Mutations in a nanobody designed against TM_0983

The target is the bacterial putative sulfur carrier protein TM_0983.

Target sequence: MAKYQVTKTLDVRGEVCPVPDVETKRALQNMKPGEILEVWIDYPMSKERIPETVKKLGHEVLEIEEVGPSEWKIYIKVK

Starting nanobody, numbered sequentially along the chain: DVQLVESGGGLVQAGGSLRLSCAASGFSISDYYMYWGRQAPGKGREWVSGIDTGDGDTYYASSVKGRFTISRDNAKNTLYLQMNNLKPEDTALYYCATIMRSSEPVLRPKHYWGQGTQVTVSS

Backbone model:
Amino acid sequence: MAKYQVTKTLDVRGEVCPVPDVETKRALQNMKPGEILEVWIDYPMSKERIPETVKKLGHEVLEIEEVGPSEWKIYIKVK
Amino acid sequence: DVQLVESGGGLVQAGGSLRLSCAASGFSISDYYMYWGRQAPGKGREWVSGIDTGDGDTYYASSVKGRFTISRDNAKNTLYLQMNNLKPEDTALYYCATIMRSSEPVLRPKHYWGQGTQVTVSS
């Protein structure tokens, strides 16, 4: 069962700084308040940078889910 | 069609300067993350500098920060890289690139590159 009603999924696995951060910002710009973005990452620094950027933009990080060795999903609610 | 054409490369003495240009067509560079990469002989591709959409935040690899400046002219749909204080280790094929996205439901970055322009820095 899905934990969140995800509106968009962004897969930035295989990408390195600054691409995961830049692409997350671009995805959020095209979304409406209340929508949820799911971001797939495998670069450890993104685990810190993406939440930081999201909070600066005024959005909410709902969860960072570890889904495997060096693989995470970040759930972001657009405000 | 997405097309990126680099120019401005050449042979330059160490300490010199070059300005690279990247003429883009098939899309507006103001709407996409644009970046420069380079590939030295026998090495993999190295990201050099990028410029974001919106407010135009710029990013630099530590090896070029303070020496290289990325900029763009949206009216000409052209990306630039001003390279100052060039060093022999800057010798590489320099390519312009952008990131597009695959179609839904899962958005994935897709990189597009030009053919590159050769920069050779002699000592």

Every binding outcome here comes from scoring the interface of a predicted structure, so neither structures nor outcomes are measured.

1. The starting design is the first baseline, and we mutate its Leu107 to Tyr. This CDR3 leucine rests on target Leu10, while its backbone hydrogen bonds to the backbone of target Thr9 and Asp11. Predicted affinity is essentially unchanged, so leucine stays. Tyrosine keeps those contacts and also reaches target Lys8, suggesting that there is room for a ring but little reward.

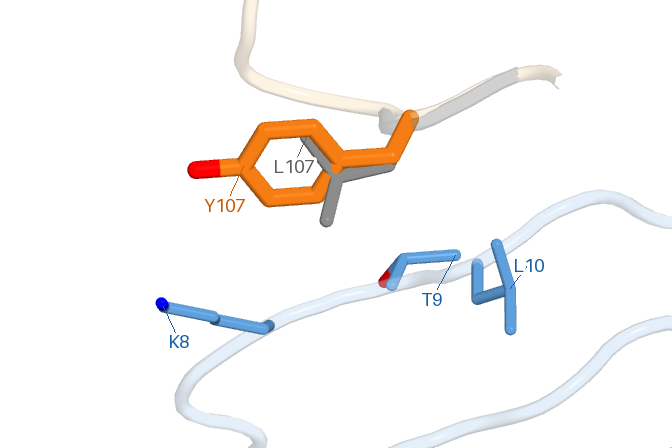
Leu107 to Tyr, with the old side chain gray, the new one orange, and target Lys8, Thr9 and Leu10 blue. Throughout, dashed lines are the polar contacts of just the one model drawn; the text counts only contacts that most of the models share.

2. This variant combines Pro105 to Leu and Arg108 to Asn in CDR3. The proline only grazes target Thr9, whereas the arginine forms a salt bridge with target Asp11, near target Arg13. The pair is far inferior by the score and is dropped. The nanobody can no longer be placed reliably. Losing the bridge is a plausible cause, though the proline may also shape the loop.

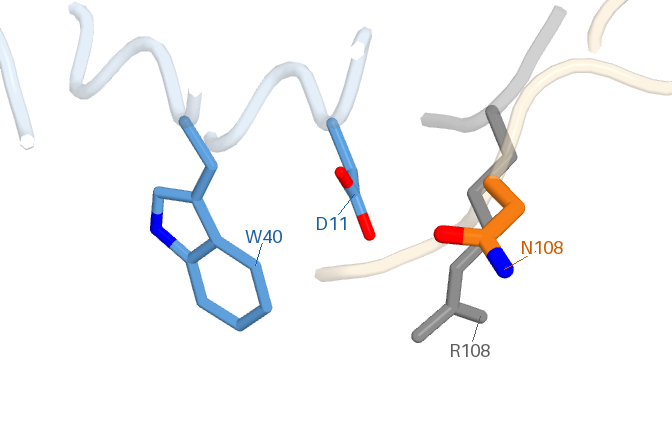
Arg108 to Asn beside target Asp11 and Trp40.

3. Val106 to His and Leu107 to Ile alter neighbors along the target strand, where the valine contacts target Thr9 and Trp40 and the leucine covers target Leu10. Predicted affinity decreases sharply, and the baseline stands. No convincing binding mode emerges. Either a polar ring or a newly β-branched side chain could disturb the strand pairing.

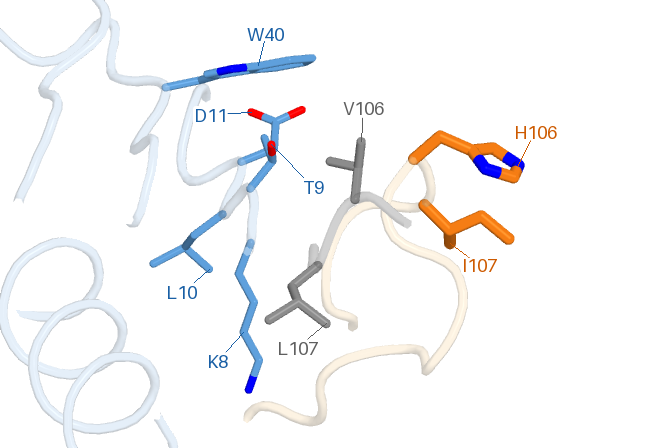
Val106 to His and Leu107 to Ile, superimposed on the baseline pose, with target Thr9, Leu10, Asp11 and Trp40.

4. Arg101 to Gln changes a CDR3 residue facing the target helix. The arginine bridges to target Glu23 and lies against target Ala27 and the similarly charged Arg26. Predicted affinity increases, making this the baseline. Glutamine hydrogen bonds to both the side chain and backbone of Glu23. Binder Pro105 gains a backbone bond to target Thr9, while binder Asp57 loses its bridge to target Lys25. Relief of charge repulsion probably outweighs the losses.

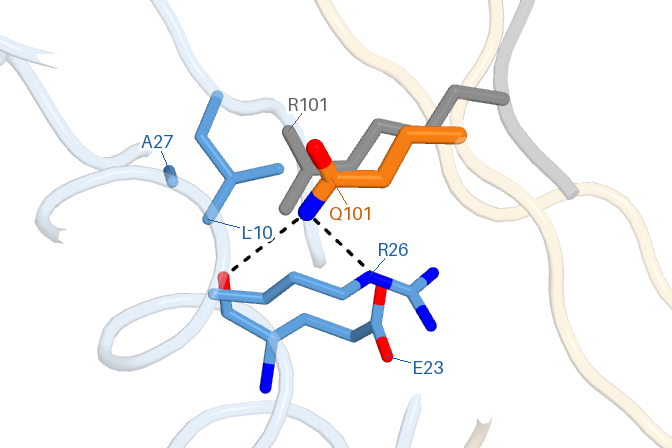
Arg101 to Gln among target Leu10, Glu23, Arg26 and Ala27.

5. Gln101 to Trp replaces the amide bonded to target Glu23 with a large aromatic ring. The variant is superior by the score and becomes the baseline. Tryptophan still hydrogen bonds to Glu23 and lies against target Arg26 and Ala27, apparently supplying packing without a positive charge. The binder's Asp57 salt bridge and Val106 contact with target Trp40 return, while its Pro105 backbone bond goes.

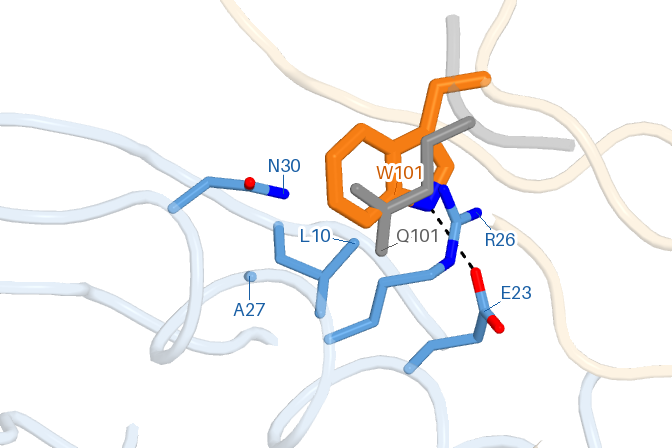
Gln101 to Trp with target Leu10, Glu23, Arg26, Ala27 and Asn30.

6. In CDR3, Pro109 to Asn puts a polar side chain where proline sits against target Val12 and Glu15. The mutation is expected to hurt and is not kept. Asparagine hydrogen bonds to Glu15 but gives up the packing, which suggests that nonpolar contact is worth more here.

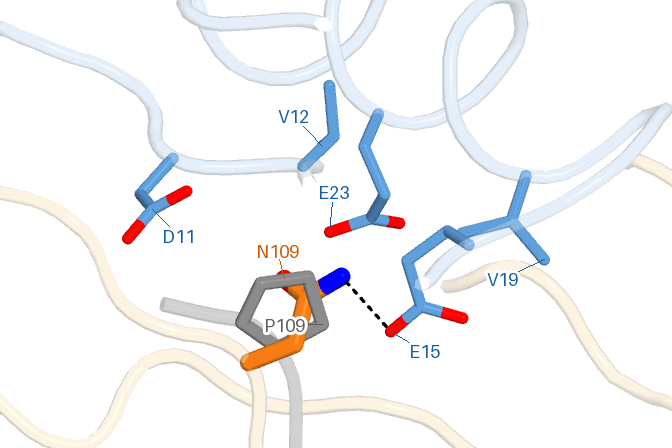
Pro109 to Asn near target Val12, Glu15, Val19 and Glu23.

7. Leu107 to Pro changes the residue whose backbone pairs with target Thr9 and Asp11. Predicted affinity decreases steeply, so leucine remains. Proline still touches target Leu10, but the pairing is gone, despite a new bond from binder Arg108 to the Asp11 backbone. Proline lacks an amide hydrogen and restricts the main chain, which likely makes it unfit for this strand edge.

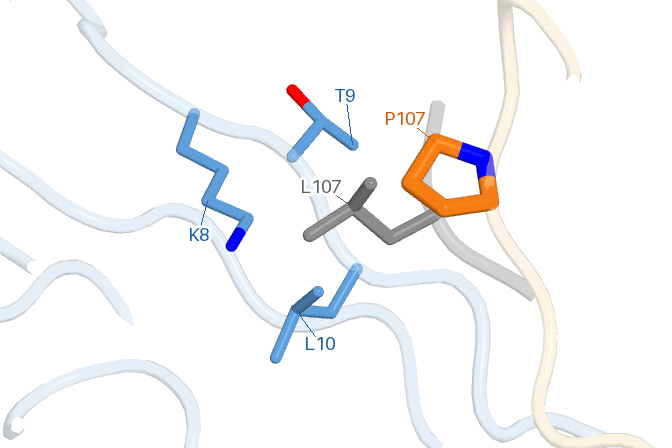
Leu107 to Pro alongside target Lys8, Thr9 and Leu10.

8. Ile99 to Tyr enlarges a CDR3 residue that nestles against target Val19 and Glu23, its backbone hydrogen bonded to target Arg26. By the score this variant is greatly inferior, and it is set aside. Its position on the target is uncertain, perhaps because the long ring cannot fit where isoleucine meets the helix.

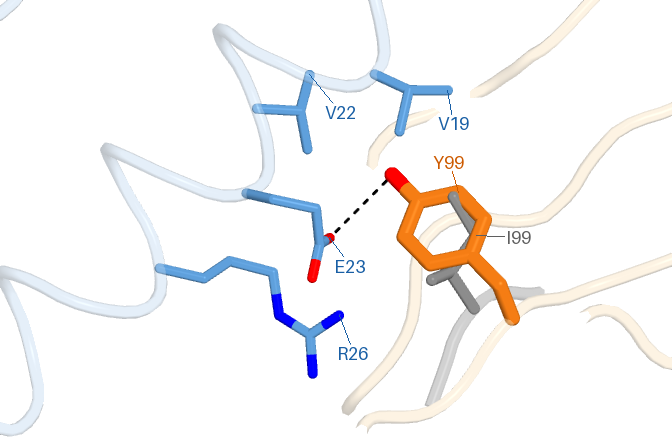
Ile99 to Tyr with target Val19, Val22, Glu23 and Arg26.

9. In CDR1, Tyr33 to Thr removes a ring that covers target Pro18 and Val22. This is expected to hurt badly, and the baseline holds. Threonine reaches only Val22, and binder Ile99 and Trp101 both lose contacts with the helix. Binder Asp31 and Tyr35 pick up others, but apparently too little to compensate. The ring may help seat the whole nanobody.

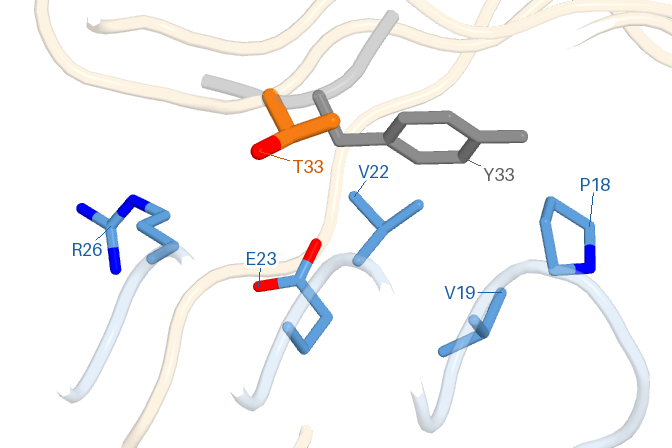
Tyr33 to Thr near target Pro18, Val19, Val22 and Arg26.

10. Asp31 to Tyr in CDR1 comes together with Pro109 to Lys. The aspartate just brushes target Arg26, and the proline contacts target Val12 and Glu15. There is a large decrease in predicted affinity, and neither is kept. The model gives no dependable complex. Lysine may be poorly suited beside the nonpolar Val12, but the tyrosine could also be responsible.

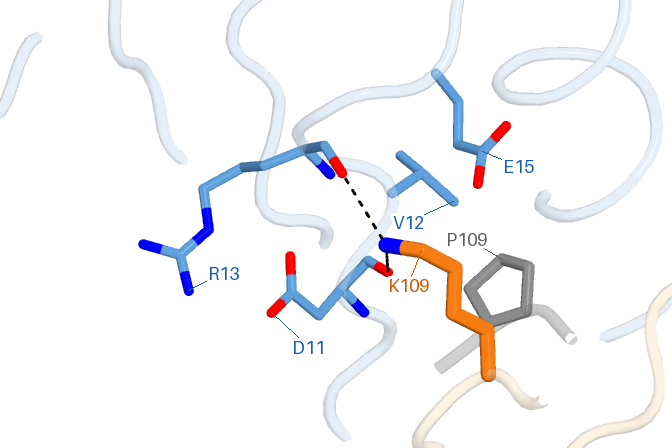
Pro109 to Lys with target Asp11, Val12, Arg13 and Glu15.

11. Ile99 to Lys introduces a charge where isoleucine meets target Val19 and Glu23. The variant is far inferior by the score, so isoleucine stays. No trustworthy docking is found, despite the nearby glutamate. Taken with the tyrosine result, this suggests a site that needs a compact hydrophobic side chain.

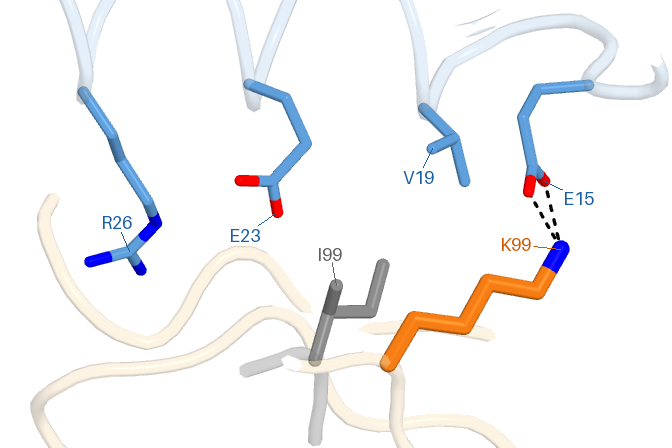
Ile99 to Lys among target Glu15, Val19, Glu23 and Arg26.

12. Val106 to Arg swaps the small side chain against target Thr9 and Trp40 for a long, charged one. Predicted affinity decreases greatly, and the mutation is discarded. The modelled arrangement is too uncertain to read contacts from, but arginine may be unable to reproduce valine's close fit beside the paired strand.

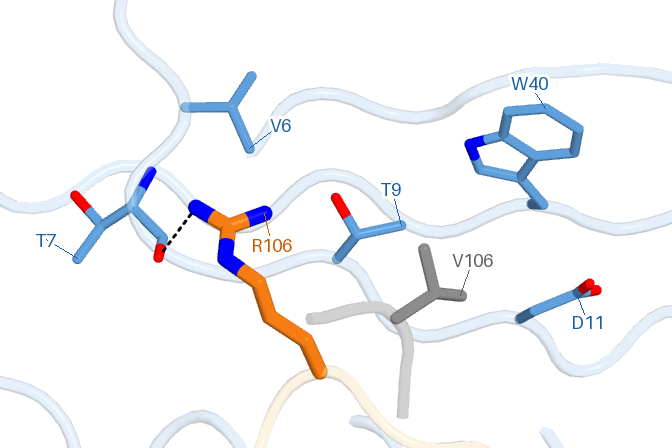
Val106 to Arg near target Thr7, Thr9, Asp11 and Trp40.

13. Tyr32 to Trp in CDR1 is paired with His111 to Lys in CDR3. The tyrosine leans on target Arg26, and the histidine touches and hydrogen bonds to target Glu15. Together they are expected to hurt considerably, leaving the baseline unchanged. Tryptophan retains Arg26 and lysine bridges to Glu15, but binder Ile99 and Pro109 lose packing against target Glu23 and Glu15, respectively. A looser fit may outweigh the new charge pair.

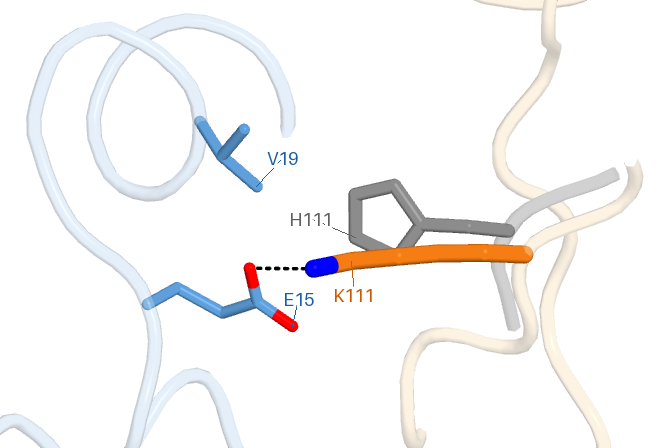
His111 to Lys beside target Glu15 and Val19.

14. Thr53 to Ser in CDR2 accompanies Pro109 to Leu. The threonine has no consistent target contact, while the proline lies on target Val12 and Glu15. Predicted affinity increases, and both mutations enter the baseline. Leucine keeps proline's contacts and extends to target Glu23, serine skims target Arg26 and Gln29, and binder Asp52 now packs against target Lys25. Leucine's extra reach is an attractive explanation, but neither mutation is tested alone.

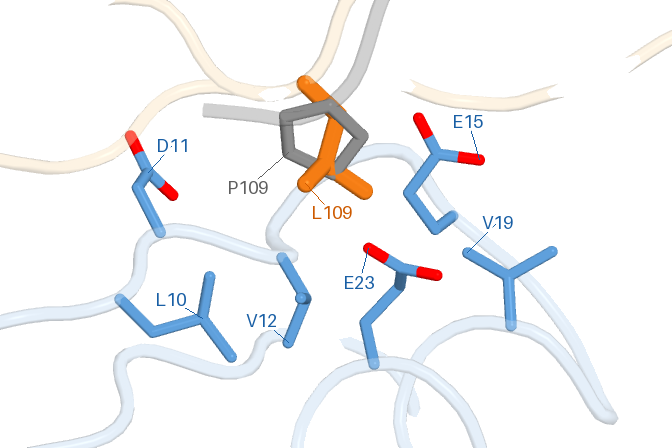
Pro109 to Leu among target Val12, Glu15, Val19 and Glu23.

15. Arg108 to Lys exchanges the basic group that pairs with target Asp11, close to target Arg13. The score is about level, and arginine is retained. Lysine makes the same salt bridge with the same positive neighbor, so the charge seems to matter more than the group carrying it.

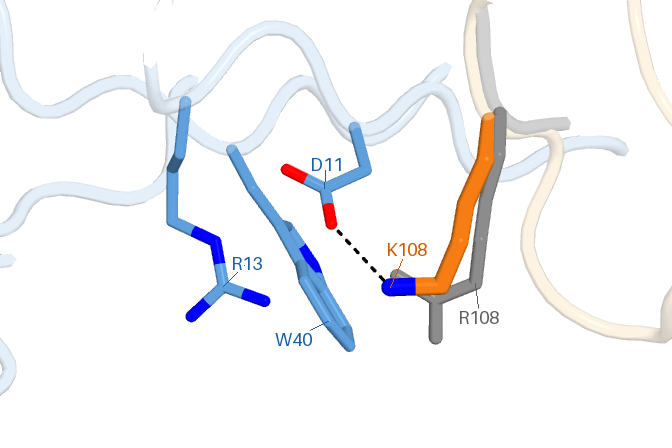
Arg108 to Lys with target Asp11, Arg13 and Trp40.

16. Asp57 to Glu lengthens a CDR2 side chain that bridges to target Lys25. It is expected neither to help nor to hurt, and aspartate stays. The bridge persists, presumably because the flexible lysine accommodates an extra methylene.

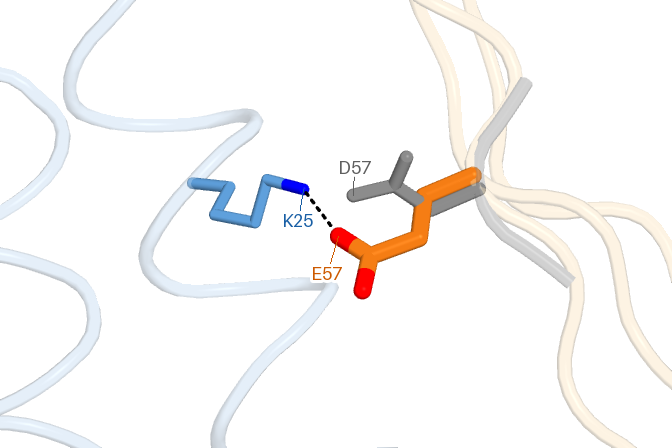
Asp57 to Glu beside target Lys25.

17. Tyr32 to Trp now appears alone, enlarging the ring against target Arg26. The variant is inferior by the score and is not carried forward. Tryptophan still contacts Arg26, but binder Tyr33, Asp52 and Ile99 lose packing against target Pro18, Lys25 and Glu23, respectively. The extra bulk may nudge the nanobody away from the helix.

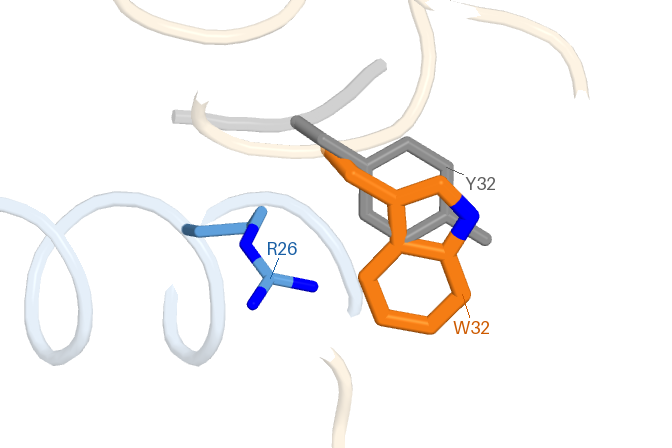
Tyr32 to Trp beside target Arg26.

18. Leu107 to Gln puts an amide where leucine lies across target Lys8 and Leu10 and pairs with the target backbone. Predicted affinity decreases, and the baseline keeps leucine. Glutamine preserves all these contacts, so they do not explain the result. Since tyrosine is tolerated, the likely cost is reduced nonpolar surface against Leu10.

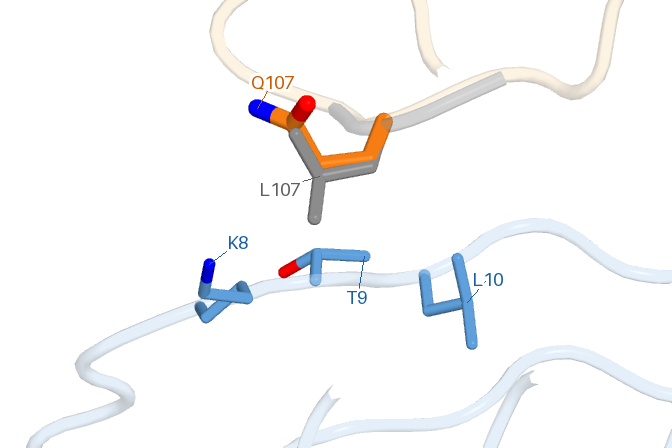
Leu107 to Gln alongside target Lys8, Thr9 and Leu10.

19. Asp52 to Gly removes a CDR2 side chain that touches target Val22 and forms a salt bridge with target Lys25. Predicted affinity hardly moves, and aspartate is retained. Glycine makes no lasting contact. Binder Asp55 and Asp57 also pair with Lys25 in the baseline, which may make this bridge dispensable.

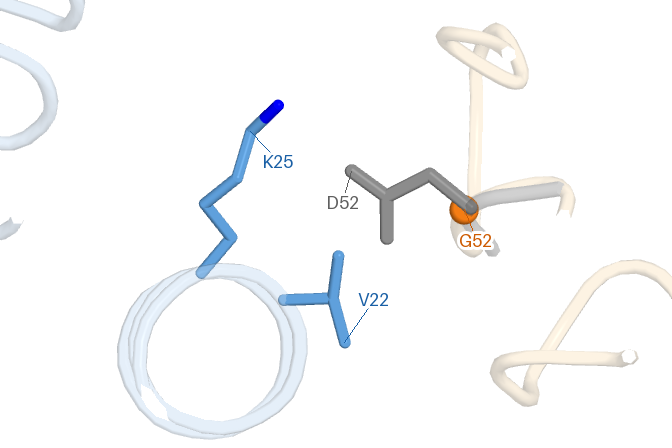
Asp52 to Gly near target Val22 and Lys25.

The best design overall is variant 14, which differs from the start by Thr53 to Ser, Arg101 to Trp and Pro109 to Leu. It is far superior to the start by the score, and its interface is predicted with confidence.

Final sequence: DVQLVESGGGLVQAGGSLRLSCAASGFSISDYYMYWGRQAPGKGREWVSGIDSGDGDTYYASSVKGRFTISRDNAKNTLYLQMNNLKPEDTALYYCATIMWSSEPVLRLKHYWGQGTQVTVSS

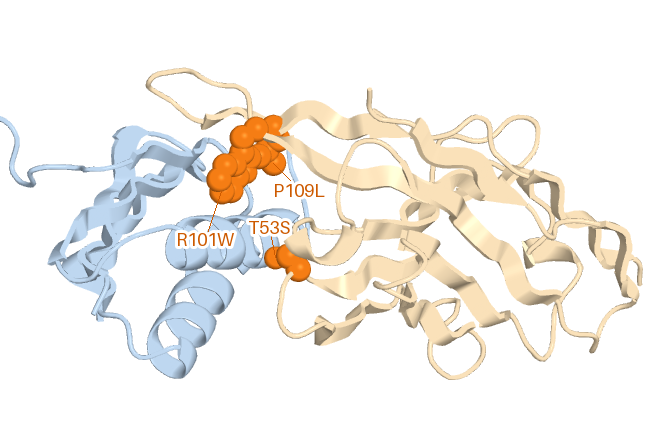
The final complex, with the target pale blue, the nanobody pale orange and the side chains that differ from the start as orange spheres.

The predictions favor a binder that holds both the target's strand edge and the adjacent helix. Along the strand, binder position 107 needs a backbone able to pair with target Thr9 and Asp11, and a largely hydrophobic side chain such as leucine or tyrosine. It is best flanked by a small nonpolar residue at 106 and either arginine or lysine at 108, facing target Asp11. Nonpolar packing appears preferable at 109, although leucine is tested only alongside Ser53.

Against the helix, the predictions favor the binder's compact Ile99, its tyrosines at 32 and 33, and an uncharged hydrogen bond donor at 101, preferably tryptophan, which bonds to target Glu23 while covering target Arg26 and Ala27. Acidic CDR2 residues complement target Lys25, with some freedom in their length and number.

The changes to avoid in the binder, as modelled, are proline or glutamine at 107, asparagine at 109, tyrosine or lysine at 99, arginine at 101 or 106, a larger ring at 32 and loss of the ring at 33. An added hydrogen bond or salt bridge is not expected to repay the loss of close packing at these sites.